Nanobody edits against a MoaF-like domain-containing protein

The nanobody studied here covers a patch of strands and neighboring loops on a MoaF-like domain-containing protein from Pseudonocardiaceae. This surface mixes nonpolar side chains with polar groups and exposed backbone. All structures and binding outcomes below are computed, and none has been measured.

Target sequence, possibly one domain of the protein: MAAQLVGKTFAADLGPLQVRCTYESATRMTFVVTSGAGMTADGHTETVDVEIVEIRPQVYLVSWQEADGATVVHVEDLAASTLQSIVTLDGRLHRLTGTIKEI

Starting nanobody: EVQLVESGGGLVQTGDSLRLSCAASGSSQGFLAVAWFRQAPGKQRELVARVSRGDGTEYADFAKVRFTISRDTAKQTVYLQMSSLRPEDTAVYYCAVLVGSNIYWGQGTQVTVSS

A model of the two together, with the target as the first chain:
Amino acid sequence: MAAQLVGKTFAADLGPLQVRCTYESATRMTFVVTSGAGMTADGHTETVDVEIVEIRPQVYLVSWQEADGATVVHVEDLAASTLQSIVTLDGRLHRLTGTIKEI
Amino acid sequence: EVQLVESGGGLVQTGDSLRLSCAASGSSQGFLAVAWFRQAPGKQRELVARVSRGDGTEYADFAKVRFTISRDTAKQTVYLQMSSLRPEDTAVYYCAVLVGSNIYWGQGTQVTVSS
């Protein structure tokens, strides 16, 4: 059970890319790109079906697929307020790192 | 380290076309986004065009009809085809790429459009 995430909203700061993630249930999350730093559109929103695995207390592995074909894996460490994000799209892997905080 | 080199700028006349190129090196990761910006003397830098995540392409209003951004992912190269150039298009044009959690900028290439 992902009780630490469900019903909560998190701000993910991945450098130029900033995202707000709301966990509506243990299987559903909506994200909003709050800043694309001029490189991507602000306001892009998508609701996704997520899989959440608690690795250990306060550390979650979250994965999903996005409509454009991307697959995303996050490691969300709420104890350290860190985020590792792996995005695979069009056969290319992208790794983003940053912070995550409940807001 | 990612390095970007712009080329293709120069002095042209009103109505001419130019194709700007931006060659990237030094990255094993793909680009989450690519963009062209421009800065005219005394003005703030402004977006010209960008492509992000798959096929999402956006253009500034002044560029929407006359300019086309494209990319060759195999060569890690970004292009800006500019048509029907006008004196107000005179600026330094910069390419930028988003790789991982960082934005990288080129040094810019000057485009000057005379009447």

Numbering is sequential along each chain and follows no antibody scheme. At the start, the nanobody's first binding loop, CDR1, meets the target strand around His94 to Leu96. CDR2 lies against target Gly38 to Thr40, CDR3 reaches target Pro16 and Thr97, and several nonpolar binder residues gather around target Met39. Every edit is in the binder, and each mutant is built on and compared with the baseline, the best design so far.

Q: Arg53 in CDR2 forms salt bridges with target Glu66 and Asp68. What does Arg53Ile do?

A: Computed binding goes up, and the mutant becomes the baseline. Ile53 gives up the salt bridges and rests against target Leu89, while binder Asp55 gains a hydrogen bond to the backbone of target Ala41. Exposed salt bridges compete with water, so a nonpolar contact may be worth more here.

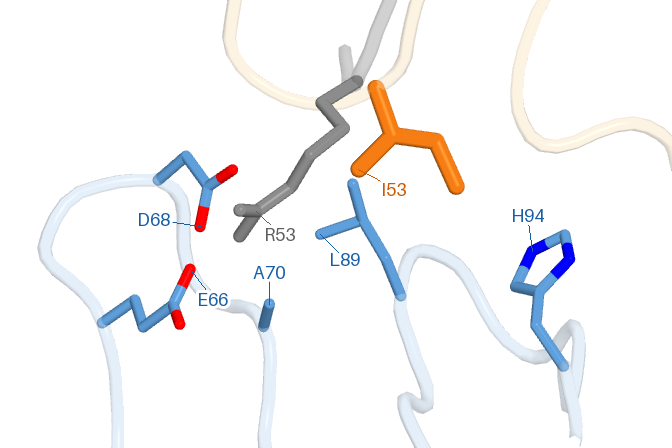
Arg53Ile, with the old side chain in gray, the new one in orange, and target residues including Glu66, Asp68 and Leu89 in blue. Each close-up shows one of several predicted models, with close polar atoms joined by dashes; the text goes by what most predictions agree on, which may be fewer bonds.

Q: Next door, Gly54 only grazes target Asp68. How does Gly54Trp fare?

A: The edit is computed to be favorable and is carried forward. Trp54 lies against target Leu17, Thr40 and His44, and binder Ser52 and Asp55 gain hydrogen bonds to Thr40. The large ring probably covers surface that glycine leaves bare.

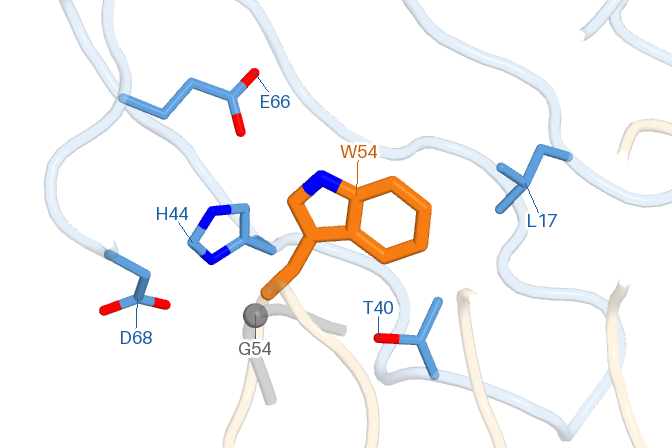
Gly54Trp beside target Leu17, Thr40, His44, Glu66 and Asp68.

Q: Val34 in CDR1 and Val97 in CDR3 have marginal contact with target Met39, while binder Leu98 rests on target Pro16. What follows from Val34Ile+Val97Leu+Leu98Ile?

A: Computed binding goes down sharply, and the baseline stands. The mutant cannot be placed reliably on the target, so no new contacts can be read. Even conservative swaps change bulk and branching, which might disturb the loops, but no single edit can be blamed.

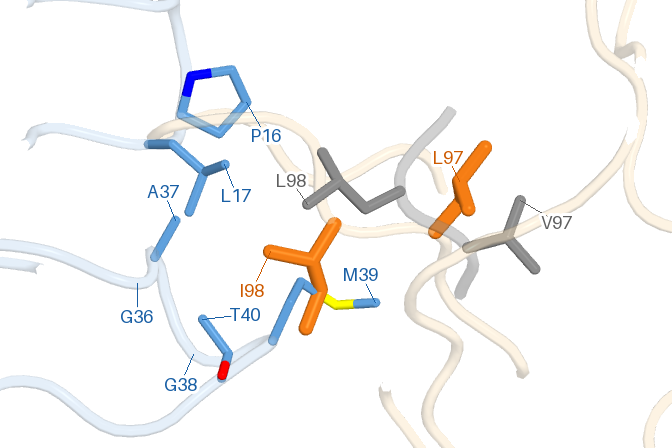
Leu98Ile and Val97Leu, laid onto the baseline's pose, near target Pro16, Leu17 and Met39.

Q: Ala33 in CDR1 touches target Met39. Asp55 in CDR2 hydrogen-bonds to target Thr40, His44 and the Ala41 backbone, and Gly100 in CDR3 skims target Arg95 and Leu96. What happens with Ala33Thr+Asp55Met+Gly100Met?

A: The combination is predicted to be severely damaging and is dropped. Thr33 adds a hydrogen bond to the target Met39 backbone, Met55 touches target Ala41 and His44 without hydrogen bonding, and Met100 hardly reaches target Arg95. Losing the aspartate's bonds may outweigh the gains, although the edits' effects cannot be separated.

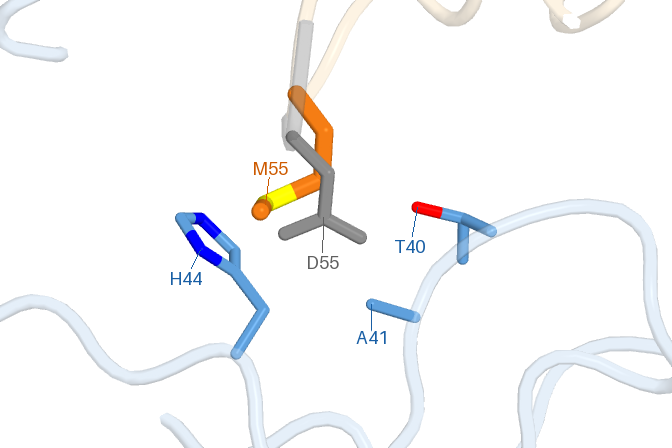
Asp55Met with target Thr40, Ala41 and His44.

Q: Arg50 in CDR2 hydrogen-bonds to the backbone of target Gly38 and lies along Met39 and Thr40 in the same loop. What is the effect of Arg50Ile?

A: It is computed to be strongly unfavorable and is not kept. No dependable bound arrangement emerges. Isoleucine has neither arginine's reach nor its side-chain hydrogen-bond donors, which probably matters against this loop.

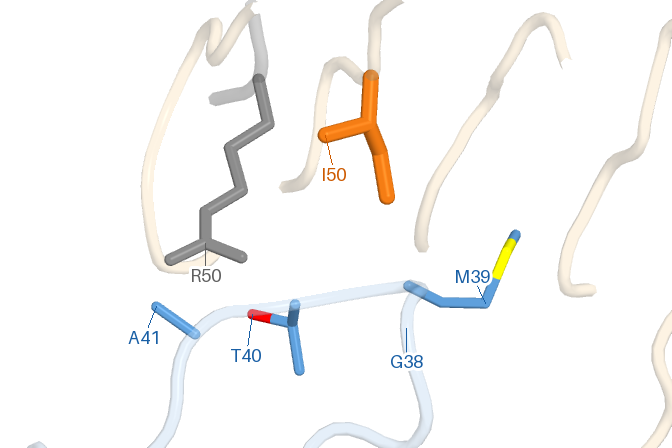
Arg50Ile beside target Gly38, Met39, Thr40 and Ala41.

Q: Arg50Gly removes that same side chain from its place against target Gly38, Met39 and Thr40. How does this mutant compare with the baseline?

A: Computed binding goes down, though less than with isoleucine, and arginine stays. Gly50 scarcely meets the loop, and binder Ser52, Trp54 and Asp55 lose their contacts with target Thr40. Binder Gly56 and Glu58 engage that threonine instead, a rearrangement that may partly offset the loss.

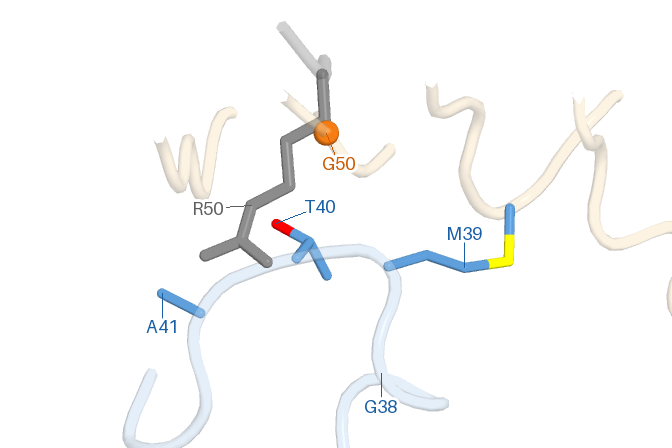
Arg50Gly with the target loop from Gly38 to Ala41.

Q: Val97 in CDR3 only brushes target Met39. What does Val97Ile do by itself?

A: The edit is predicted to be tolerated, with no clear gain, so the baseline is unchanged. Ile97 remains just as peripheral, although binder Gly30 picks up a backbone hydrogen bond with target Leu93. The extra methyl group seems to find little to touch on the target.

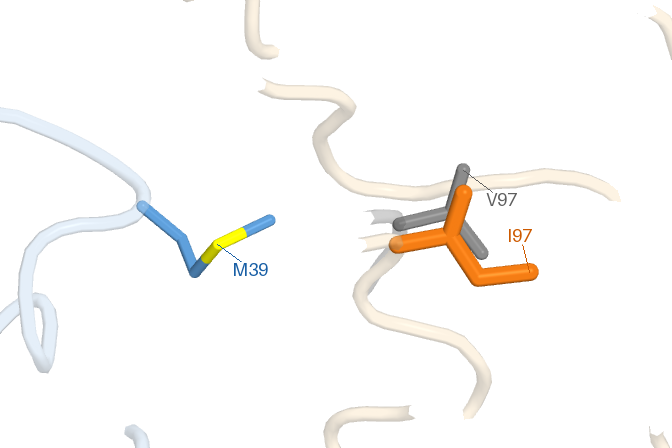
Val97Ile near target Met39.

Q: Gly30 in CDR1 uses its backbone to hydrogen-bond to target His94. What comes of Gly30Asp?

A: Computed binding holds about level, and glycine is retained. Asp30 makes only glancing contact with target Arg92 and His94. Binder Phe37 and Leu98 gain contact with target Met39 while binder Trp54 loses contact with target His44, so gains and losses may cancel.

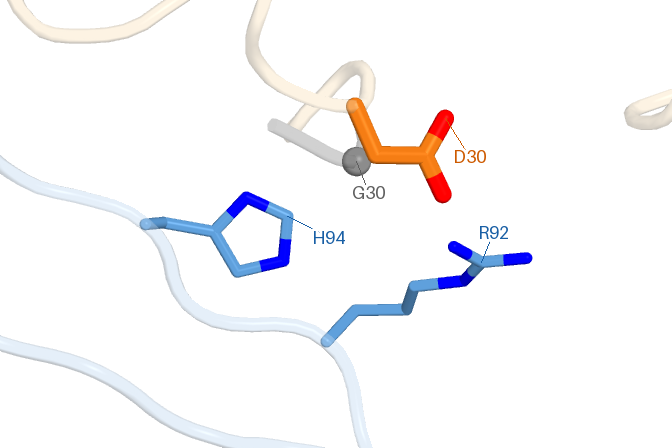
Gly30Asp beside target Arg92 and His94.

Q: Ala33 in CDR1 sits against target Met39. How does the design respond to Ala33Tyr?

A: A large drop in computed binding rules the mutant out. Its position on the target is uncertain. The likely cause is crowding, since an aromatic ring needs far more room beside the methionine than a methyl group does.

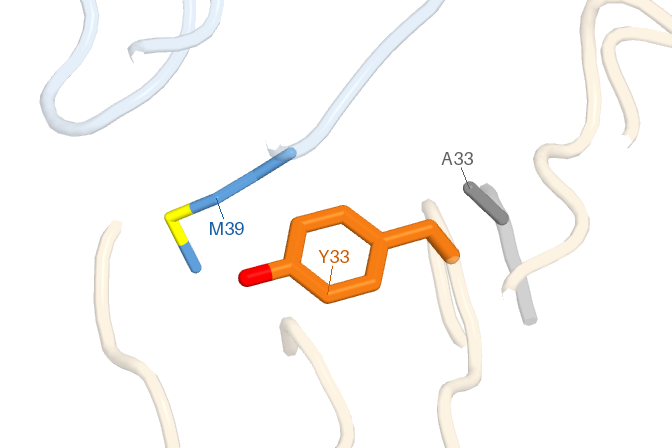
Ala33Tyr with target Met39.

Q: Phe31 in CDR1 makes faint contact with target His94. What does Phe31Leu change?

A: Computed binding is essentially unchanged, and the edit is not adopted. Leu31 stays at the fringe of His94, suggesting that the interface does not depend on an aromatic ring here.

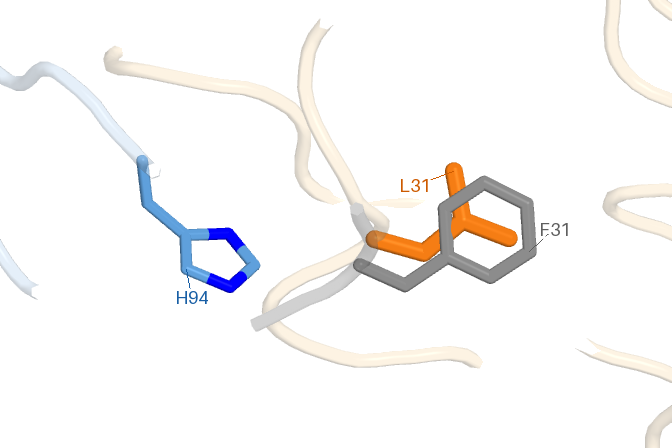
Phe31Leu near target His94.

Q: Arg50Met puts a long, flexible, uncharged side chain where arginine bonds to the target Gly38 backbone and touches Met39 and Thr40. What is the result?

A: The edit is predicted to be highly damaging, so the baseline remains. Met50 still lies against target Met39 and Thr40, but the hydrogen bond is gone. Isoleucine, glycine and methionine all lack arginine's polar tip, which points to that group as important. The contacts do not fully explain why glycine costs the least.

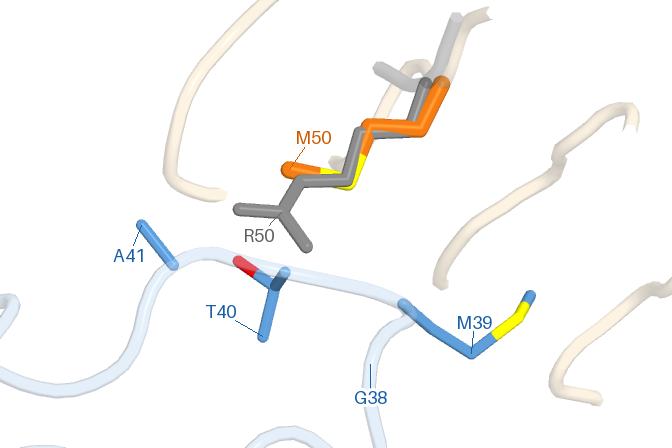
Arg50Met alongside target Gly38, Met39, Thr40 and Ala41.

Q: Asp55 in CDR2 hydrogen-bonds to target Thr40, His44 and the Ala41 backbone. How does Asp55Tyr fare?

A: It is computed to be unfavorable and is left behind. Tyr55 leans on target Ala41 and His44 but makes none of those bonds, just like methionine earlier. A compact hydrogen-bond acceptor appears to suit this spot better than bulk does.

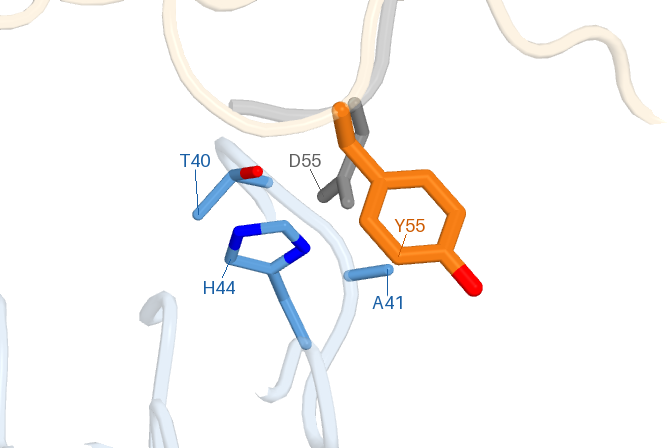
Asp55Tyr beside target Thr40, Ala41 and His44.

Q: Ser28 in CDR1 has no consistent contact with the target. What happens with Ser28Gln?

A: The change is computed to be neutral, and serine stays. The longer Gln28 just reaches target Arg92, apparently too lightly to matter.

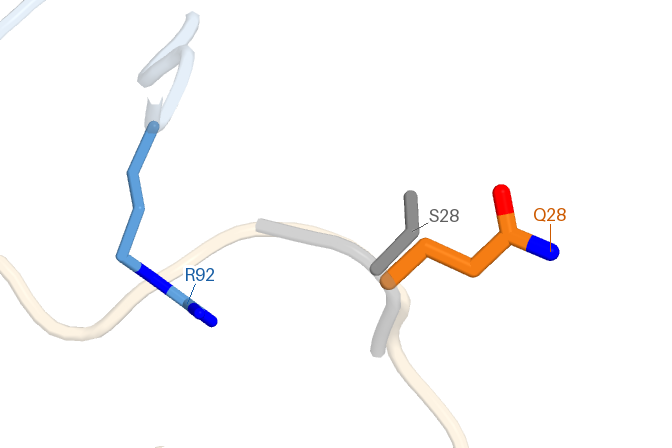
Ser28Gln near target Arg92.

Q: Leu98 in CDR3 rests on target Pro16. What is the effect of Leu98Met?

A: Methionine is predicted to be tolerated, but it does not displace the baseline. Met98 keeps the Pro16 contact and also touches target Met39. Either nonpolar side chain seems to cover this patch adequately.

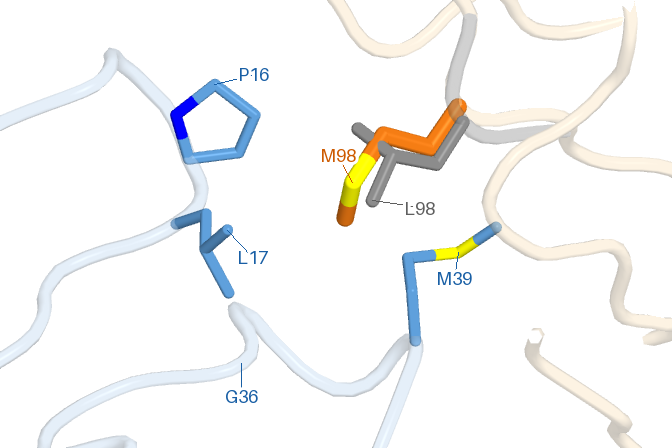
Leu98Met with target Pro16, Leu17, Gly36 and Met39.

Q: Leu32 in CDR1 lies across target His94 and Leu96. What does Leu32His do?

A: Computed binding goes down steeply, and leucine is kept. His32 touches the same target residues. Other contacts shift, with binder Ser101 losing its hydrogen bond to the target Leu14 backbone and gaining one to target Thr97. Burying a polar ring in place of leucine is probably costly even when its neighbors stay the same.

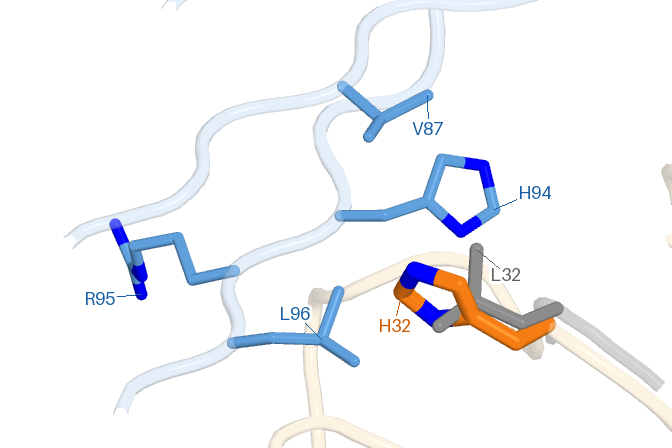
Leu32His beside target Val87, His94, Arg95 and Leu96.

Q: In CDR3, Val99 has no lasting target contact, Ser101 hydrogen-bonds to the backbones of target Leu14 and Thr97, and Asn102 grazes target Pro16. What follows from Val99Ala+Ser101Asn+Asn102Tyr?

A: The combination is predicted to be advantageous and becomes the baseline. Asn101 keeps the backbone bonds, adds a hydrogen bond to the side chain of target Thr97, and fits against target Leu96 and Thr97. Ala99 stays clear of the target, Tyr102 only skims Pro16, and binder Leu98 regains contact with target Met39. Asn101 shows the most visible change, but no mutant isolates it, so the gain belongs to the set.

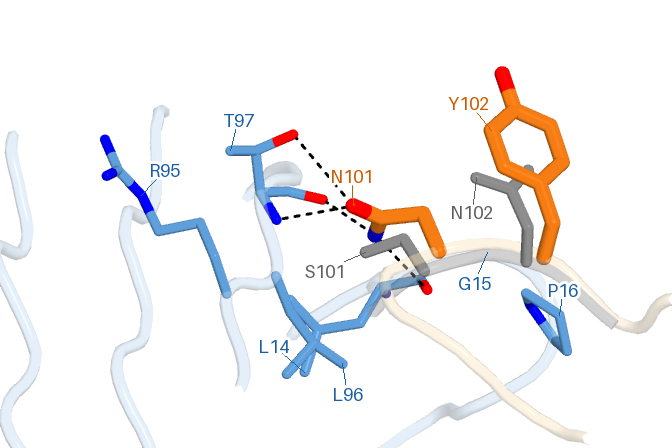
Ser101Asn and Asn102Tyr near target Leu14, Pro16, Leu96 and Thr97.

The best design overall carries Arg53Ile+Gly54Trp+Val99Ala+Ser101Asn+Asn102Tyr. Its computed binding is far above that of the starting nanobody, and its interface is predicted with confidence.

Final nanobody: EVQLVESGGGLVQTGDSLRLSCAASGSSQGFLAVAWFRQAPGKQRELVARVSIWDGTEYADFAKVRFTISRDTAKQTVYLQMSSLRPEDTAVYYCAVLAGNYIYWGQGTQVTVSS

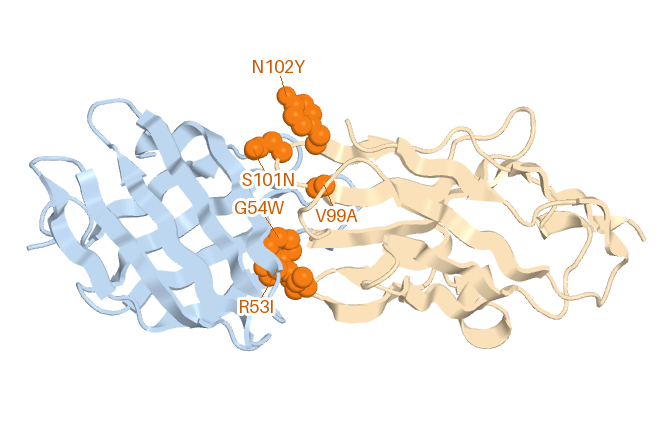
The whole final complex, with the target in pale blue, the binder in pale orange, and side chains that differ from the start as orange spheres.

The predictions favor a binder that surrounds target Met39 with nonpolar side chains and hydrogen-bonds to the loop around it. Binder Ala33, Ala35, Phe37, Ala96, Leu98 and Ile103 supply the nonpolar surface, with a small residue preferred at position 33 and leucine or methionine acceptable at 98. Binder Arg50, Ser52 and Asp55 supply the hydrogen bonds to target Gly38, Thr40 and Ala41. Within the same CDR2, the predictions favor nonpolar Ile53 against target Leu89 and a large aromatic Trp54 against target Leu17, Thr40 and His44. In the final model that tryptophan also hydrogen-bonds to target Glu66.

Along the target strand from His94 to Thr97, the favored binder has nonpolar leucine at position 32 and a hydrogen-bonding side chain at 101, best seen as asparagine together with Ala99 and Tyr102. The single edits at binder positions 28, 30, 31 and 97 make little computed difference. The predictions argue against replacing Arg50, trading Asp55 for a bulky side chain, placing tyrosine at 33 or histidine at 32, and combining Val34Ile+Val97Leu+Leu98Ile.